# Designing a minibinder for a SWIM-type domain-containing protein from Triparma

Target sequence: MSSPCPPIPSSPLSLIKSYTSSPSPLPPQTYLSKISSLLPPSTLQVLDDPCSLIRYVSMESGRVCWVVKGYVVVGDWCGCKSYLHGRGEGCKHIYAKYASLGLSNLQTNPLTLHSTVEIPDLEFGQMIDRTLQKS

Starting binder: SVEETRELFRNPHLPPRLLAMAVIIHMKALMEDVRRSGGPGNMSPDQREILALIMKNMRVLEAEREKARRANQ

In silico complex, binder last:
């Protein structure tokens, strides 16, 4: 039996990942209630604009990155100042990515919440390189 | 639950597209539940409250769409 002391409380990032990627998917009504109560108003507003979220897929390798309100998001990393100067706890762009995925995966979802664009591997790599430079 | 549904539709920060999604998701679920319970004559008080929340918010969404159409003209 491990230590009785619970670990630190779940972060908003870990909670939204859990709701989105659970092996037992939440019912759509429950998922929507969970994310609407978890996410701050600024993140909910990002989801209301379909032009705010673009998913890029590299054609040859299948790598994925997102652009959310002009900021590149790869996995749990974001190019925005809030993330880069914080301790990696997440940001509204990362939260919006996960919520967009979770809402889009609901079997009854009638709305398009992001676009998907396929680009060649070379173009994908250039996008990542530009983001990593502080130009 | 009825309480969770109430809290969702009462969220003042729920933007129009997410509200539309909430309305559609809840209407589909309600229609399936009503079908399973033998039709609309057998609706429980909780189901009637959910329907009322849905109908109220459908009117809100129609008003928002009309306002948006006029702003684009």
């Amino acid at each position: 039996m491990s230590s009785p002391c619970p670990p630190i409380p779940s972060s908003p990032l870990s909670l939204i990942k859990s709701y989105t990627s659970s092996p037992s998917p939440l019912p759509p009504q429950t998922y929507l209630s969970k994310i609407s109560s978890l996410l701050p108003p600024s993140t909910l507003q990002v989801l209301d604009d379909p032009c705010s979220l673009i998913r890029y897929v590299s054609m040859e390798s299948g790598r994925v990155c997102w652009v959310v309100k002009g900021y590149v998001v790869v996995g749990d990393w974001c190019g925005c100042k809030s993330y880069l100067h914080g301790r990696g706890e997440g940001c509204k762009h990362i939260y919006a990515k996960y919520a967009s995925l979770g809402l889009s995966n609901l079997q009854t979802n009638p709305l398009t919440l992001h676009s998907t664009v396929e680009i060649p591997d070379l173009e994908f790599g250039q996008m990542i390189d530009r983001t990593l430079q502080k130009s | 639950s009825v309480e969770e549904t109430r809290e969702l539709f009462r969220n003042p920060h729920l933007p129009p597209r997410l509200l539309a999604m909430a309305v559609i998701i809840h209407m589909k679920a309600l229609m399936e539940d009503v079908r399973r319970s033998g039709g609309p004559g057998n609706m429980s008080p909780d189901q009637r409250e959910i329907l009322a929340l849905i109908m109220k918010n459908m009117r809100v969404l129609e008003a928002e769409r009309e306002k948006a159409r006029r702003a684009n003209q």

All structures here, and all judgments of whether binding rises, falls or holds steady, are computed rather than measured.

## Binder helix 2 near target Asp48 and Gln29

Problem: Binder Arg17 hydrogen-bonds to target Asp48 and the Thr112 backbone, while binder Ile25 rests on target Pro28 and Gln29. Are Arg17Ser and Ile25Met together enhancing, neutral or detrimental?

Solution: Strongly detrimental, the prediction says. No reliable complex emerges. Serine probably cannot match arginine's reach, though either replacement could be responsible.

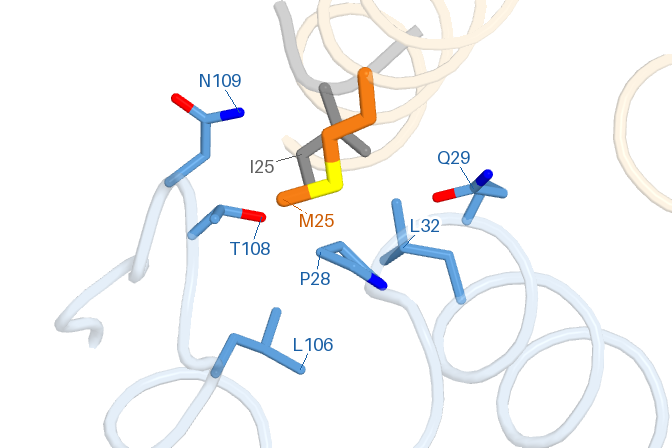
Ile25Met near target Pro28 and Gln29, with the old side chain gray, the new one orange and target residues blue. Throughout, dashed lines are the polar contacts of just the one model drawn; the description keeps to bonds found in a majority of the models.

Problem: Binder Arg17 also lies against target Pro50. Would an Arg17Phe variant bind better or worse than the working design?

Solution: Far worse; predicted binding drops and the placement becomes uncertain. Phenylalanine offers neither a positive charge nor side-chain hydrogen bonds, which this acidic site likely needs.

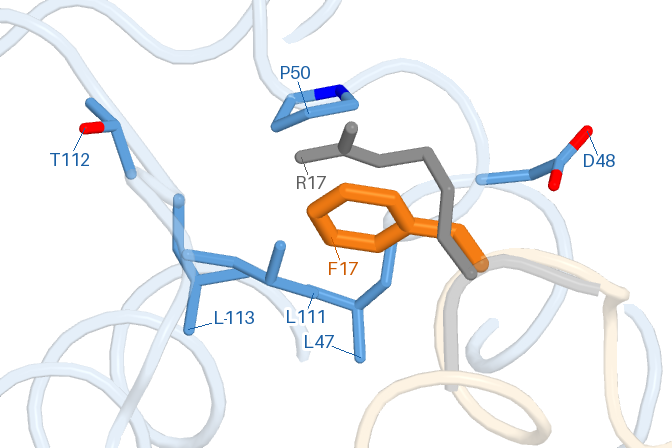
Arg17Phe beside target Asp48, Pro50 and Thr112.

## The binder's helices and connecting loop

Problem: Leu8, in binder helix 1, contacts target Leu32. With Leu8Tyr, is binding tightened or loosened?

Solution: Greatly loosened, by the look of the model, which finds no dependable arrangement. Tyrosine may be too bulky against the target helix.

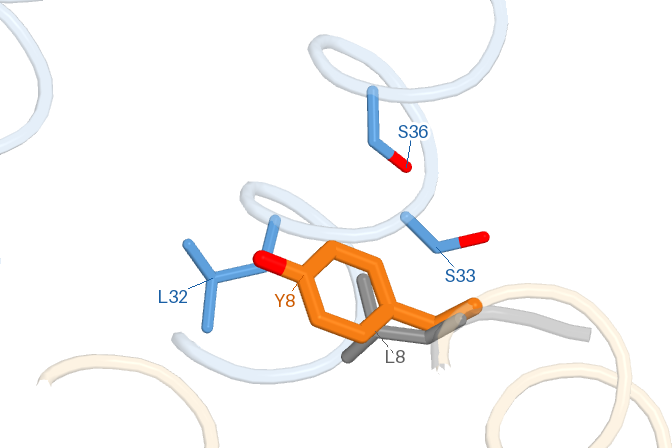
Leu8Tyr facing target Leu32, Ser33 and Ser36.

Problem: Binder Glu4 grazes target Ser33, and Leu14 in the binder loop grazes target Ser36. If we swap in Glu4Asp and Leu14Arg, does the binder hold on differently?

Solution: Yes, it is predicted to lose much of its hold. Its position becomes uncertain, and such faint original contacts do not explain why.

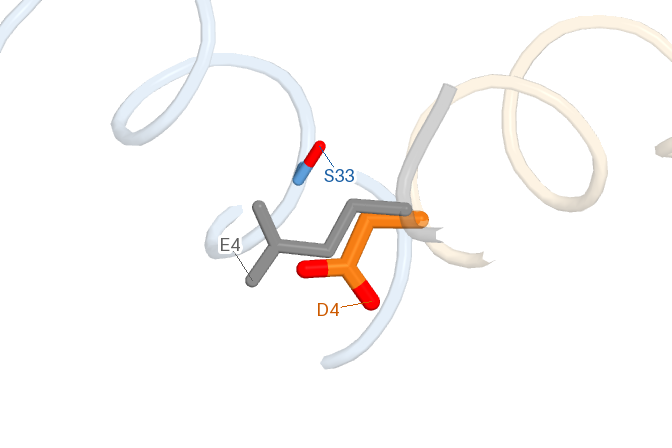
Glu4Asp near target Ser33.

Problem: Lys28, in binder helix 2, leans on target Thr108. How would you classify Lys28Trp?

Solution: Detrimental to computed affinity. Tryptophan only brushes Thr108, perhaps because its large double ring fits poorly there.

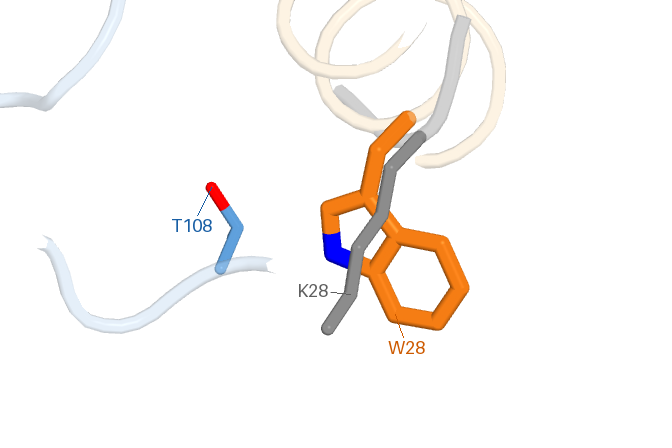
Lys28Trp beside target Thr108.

Problem: Pro15, in the binder loop, nestles against target Leu44, Gln45 and Asp48. Before ordering Pro15His, should we expect better or worse binding?

Solution: Much worse; expected binding falls, with no trustworthy docking. Proline's compact, rigid ring probably both fits this surface and shapes the loop.

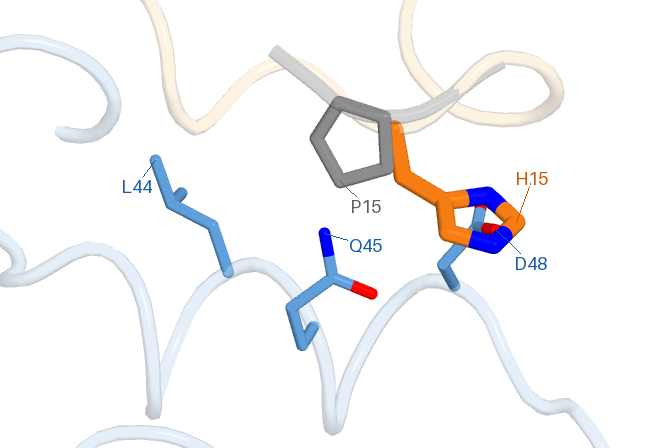
Pro15His, laid onto the earlier design's pose, by target Leu44, Gln45 and Asp48.

Problem: In binder helix 1, Glu4 skims target Ser33 and Leu8 meets target Leu32. Do Glu4Asp and Leu8Val tighten or loosen binding?

Solution: They tighten it in the model, and both enter the working design. Asp4 contacts target Gln29, Thr30 and Ser33, hydrogen-bonding to Thr30, while Val8 touches both Leu32 and Ser33. Binder Leu18 gains a backbone hydrogen bond to target Asp48. Shorter side chains may let the helix sit closer, though neither replacement can be credited alone.

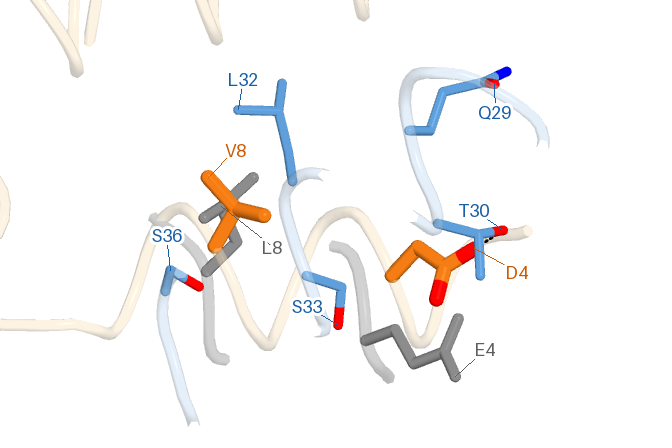
Glu4Asp and Leu8Val against target Gln29, Thr30, Leu32 and Ser33.

## Binder helix 2 from end to end

Problem: Binder His26 and Ala29 both touch target Gln29. Do His26Phe and Ala29Phe change the binder's hold?

Solution: Yes, it is predicted to hold on better, and both are carried forward. Each ring keeps the Gln29 contact, with Phe26 adding target Leu32 and Phe29 adding target Pro28. Binder Ile25 gives up Pro28 and Gln29, while binder Asp4 and Asn11 gain hydrogen bonds to target Ser33 and Ser36. Covering more nonpolar surface plausibly helps.

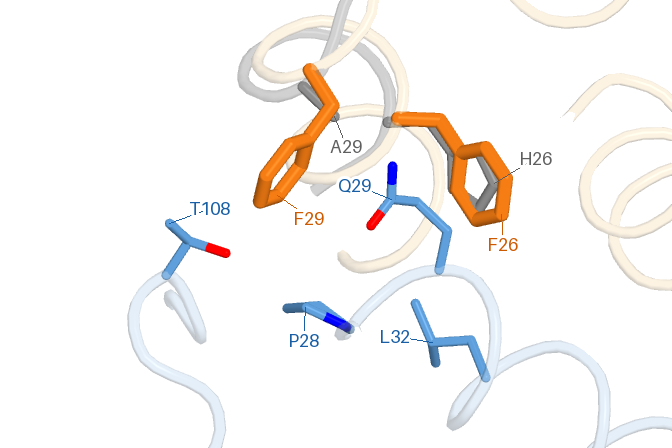
His26Phe and Ala29Phe around target Pro28, Gln29 and Leu32.

Problem: Binder Pro16, at the start of helix 2, has only glancing contact with target Asp48. Is Pro16Gly enhancing, neutral or detrimental?

Solution: Neutral, as computed, so proline stays. Glycine is equally peripheral. Binder Arg17 and Leu18 each lose a hydrogen bond to Asp48 while binder Met21 gains target Leu113, changes that may offset one another.

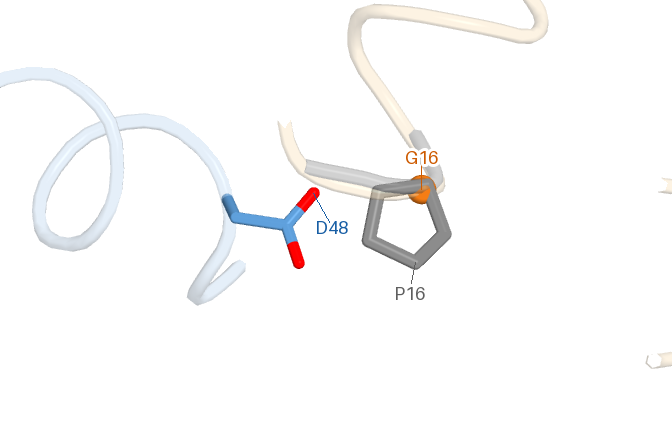
Pro16Gly near target Asp48.

Problem: Binder Lys28 still rests on target Thr108. Would a Lys28Phe variant bind better or worse?

Solution: Better; predicted binding improves, and Phe28 joins the working design. It keeps the Thr108 contact, while binder Ile25 gains target Asn109 and binder Met21 loses target Pro110. A single ring may fit where tryptophan did not, although tryptophan was tried in an earlier design.

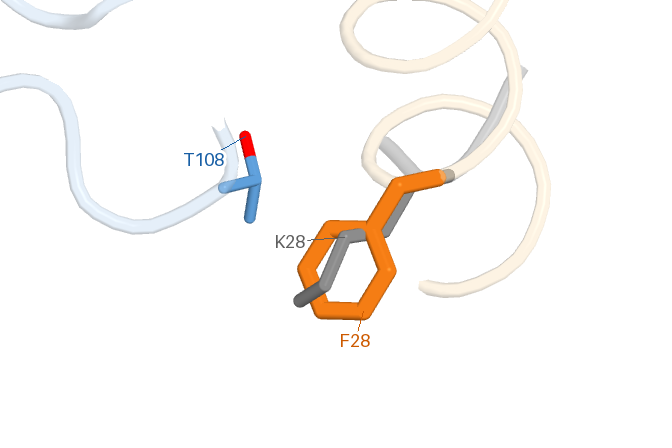
Lys28Phe against target Thr108.

Problem: Binder Phe29 now spans target Pro28, Gln29 and Thr108. With Phe29Val, is binding tightened or loosened?

Solution: Sharply loosened, judging by the prediction. Valine retains only a faint contact with Gln29 and seems too short to bridge the target's helix and loop.

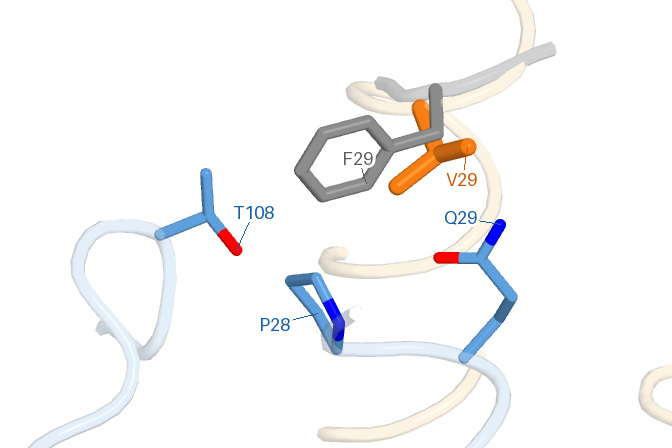
Phe29Val near target Pro28, Gln29 and Thr108.

Problem: Binder Leu18 sits against target Leu44 and Leu47, and binder Ile24 against target Pro110. If we swap in Leu18Gln and Ile24Tyr, is the hold any different?

Solution: Yes, the modelled hold is far weaker, with no credible binding geometry. Polar glutamine among leucines is a likely cost, but the bulkier tyrosine may contribute.

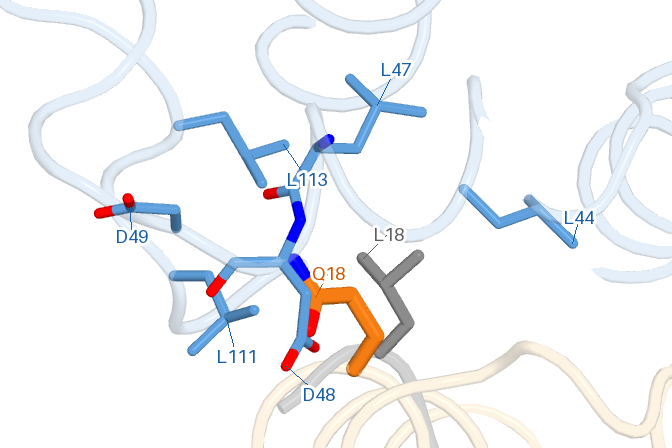
Leu18Gln, laid onto the earlier design's pose, by target Leu44, Leu47 and Asp48.

## Across both binder helices

Problem: Binder Glu7 touches target Ser33 and hydrogen-bonds to Ser37, while binder Ile25 contacts target Leu32, Thr108 and Asn109. How would you classify Glu7Asp with Ile25Leu?

Solution: Heavily detrimental to predicted affinity. Asp7 loses Ser37, Leu25 merely skims its neighbours, and binder Asp4 and Asn11 lose their hydrogen bonds to target serines. Side-chain length at 7, branching at 25, or both may matter.

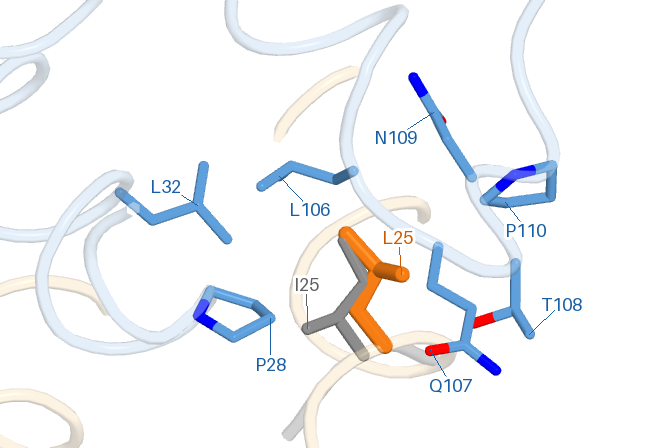
Ile25Leu among target Leu32, Thr108 and Asn109.

Problem: Binder Pro16 brushes target Asp48, while binder Leu18 contacts target Leu44 and Leu47 and bonds to Asp48 through its backbone. Would Pro16Tyr with Leu18Ile bind better or worse?

Solution: Neither; predicted binding is about the same, and the working design stands. Tyr16 remains marginal. Ile18 keeps Leu47 but trades Leu44 and the Asp48 bond for target Leu103 and Leu113, as binder Leu14 picks up Leu44. This leucine-rich patch apparently accepts another aliphatic shape.

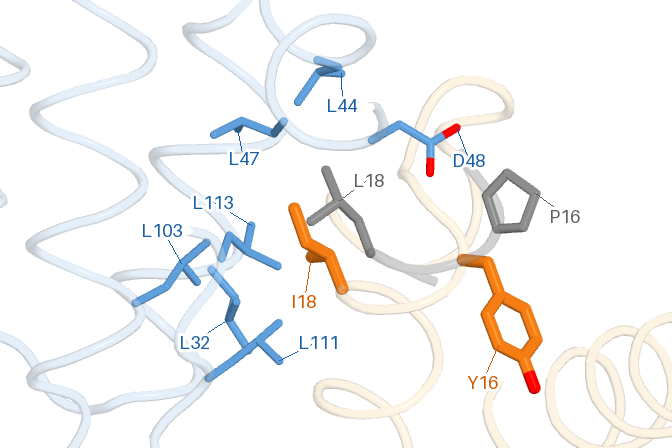
Leu18Ile and Pro16Tyr near target Leu47, Asp48, Leu103 and Leu113.

Problem: Binder Arg17 engages target Asp48, Pro50, Leu111 and Thr112, and binder Phe29 covers target Pro28, Gln29 and Thr108. Do Arg17His and Phe29Leu tighten or loosen binding?

Solution: They loosen it greatly, going by the computation. Leu29 keeps the same partners, but His17 retains only Asp48, and binder Asp4 and Asn11 lose their serine hydrogen bonds. Lost reach at 17 is the likelier cause, though it is not isolated.

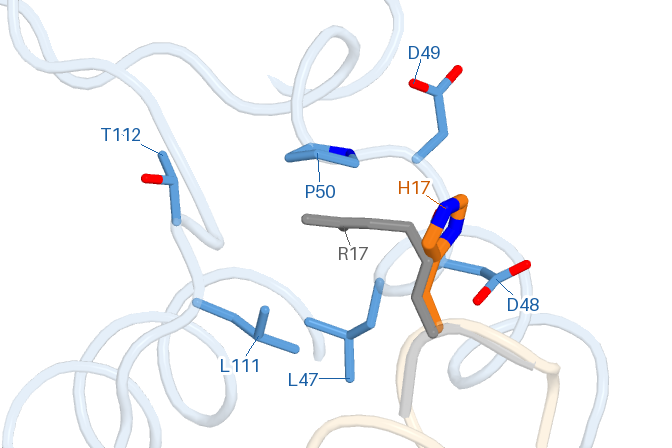
Arg17His beside target Asp48, Pro50, Leu111 and Thr112.

Problem: Binder Asp4 hydrogen-bonds to target Thr30 and Ser33, and binder Phe26 lies on target Gln29 and Leu32. Does restoring the originals with Asp4Glu and Phe26His alter the hold?

Solution: Yes, the binder is expected to lose some hold. Glu4 drops the Ser33 hydrogen bond and its contact with Gln29, and His26 no longer reaches Leu32. Either loss could account for the decline.

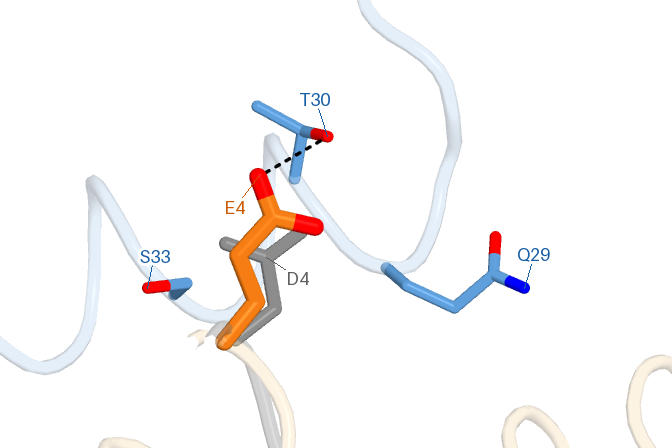
Asp4Glu near target Gln29, Thr30 and Ser33.

Problem: Binder Arg17 links target Asp48 to Thr112, and binder Phe26 covers target Gln29 and Leu32. Are Arg17Asn and Phe26Leu enhancing, neutral or detrimental?

Solution: Severely detrimental in the prediction. Leu26 keeps both partners, whereas Asn17 bonds to Asp48 but loses target Pro50, Leu111 and Thr112. Binder Asp4 also leaves target Ser33. Hydrogen bonding to Asp48 alone seems insufficient, although Leu26 may share the blame.

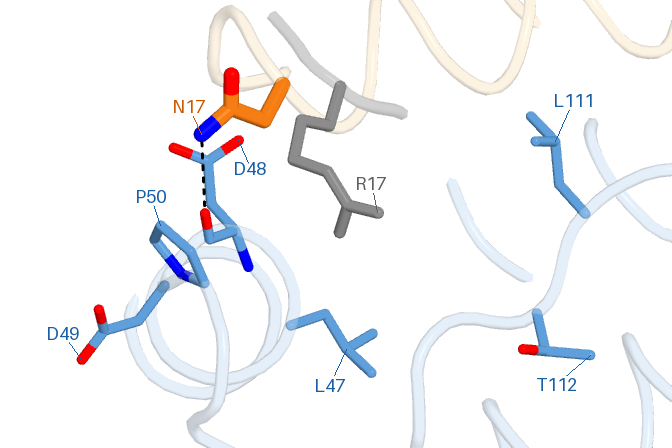
Arg17Asn beside target Asp48, Pro50, Leu111 and Thr112.

## The whole interface

The best design overall carries Glu4Asp, Leu8Val, His26Phe, Lys28Phe and Ala29Phe. It is predicted to bind far better than the starting binder, with a confidently modelled interface.

Final binder: SVEDTREVFRNPHLPPRLLAMAVIIFMFFLMEDVRRSGGPGNMSPDQREILALIMKNMRVLEAEREKARRANQ

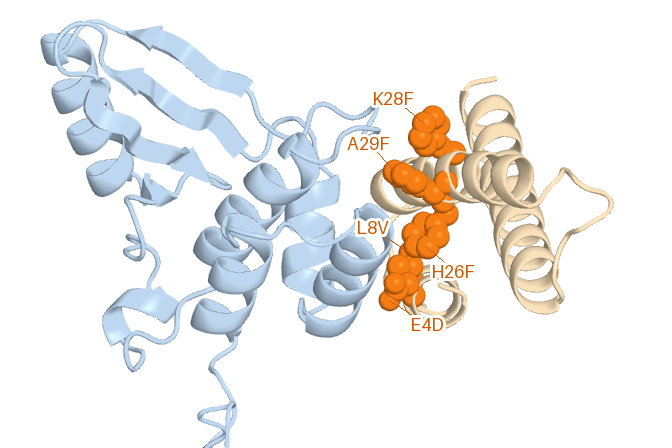
The final complex, with the target pale blue, the binder pale orange and side chains that differ from the start as orange spheres.

The predictions favor a binder with a long, positively charged arginine at 17, linking target Asp48 to the loop around Thr112. Nearby they favor proline at binder position 15 and an aliphatic residue at 18 against the target's leucines, while 16 is tolerant. On binder helix 1, they favor Asp4 and Glu7 hydrogen-bonding to target Thr30, Ser33 and Ser37, with compact Val8 against Leu32 and the loop's Asn11 bonded to Ser36. On binder helix 2, they favor Ile25 and phenylalanines at 26, 28 and 29, covering target Pro28, Gln29, Leu32 and Thr108.

They argue against tyrosine at binder position 8, histidine at 15, tryptophan at 28, valine at 29 and every replacement tried at 17. Shortening Glu7 or making position 18 polar also looks risky, though each was tried only alongside another replacement.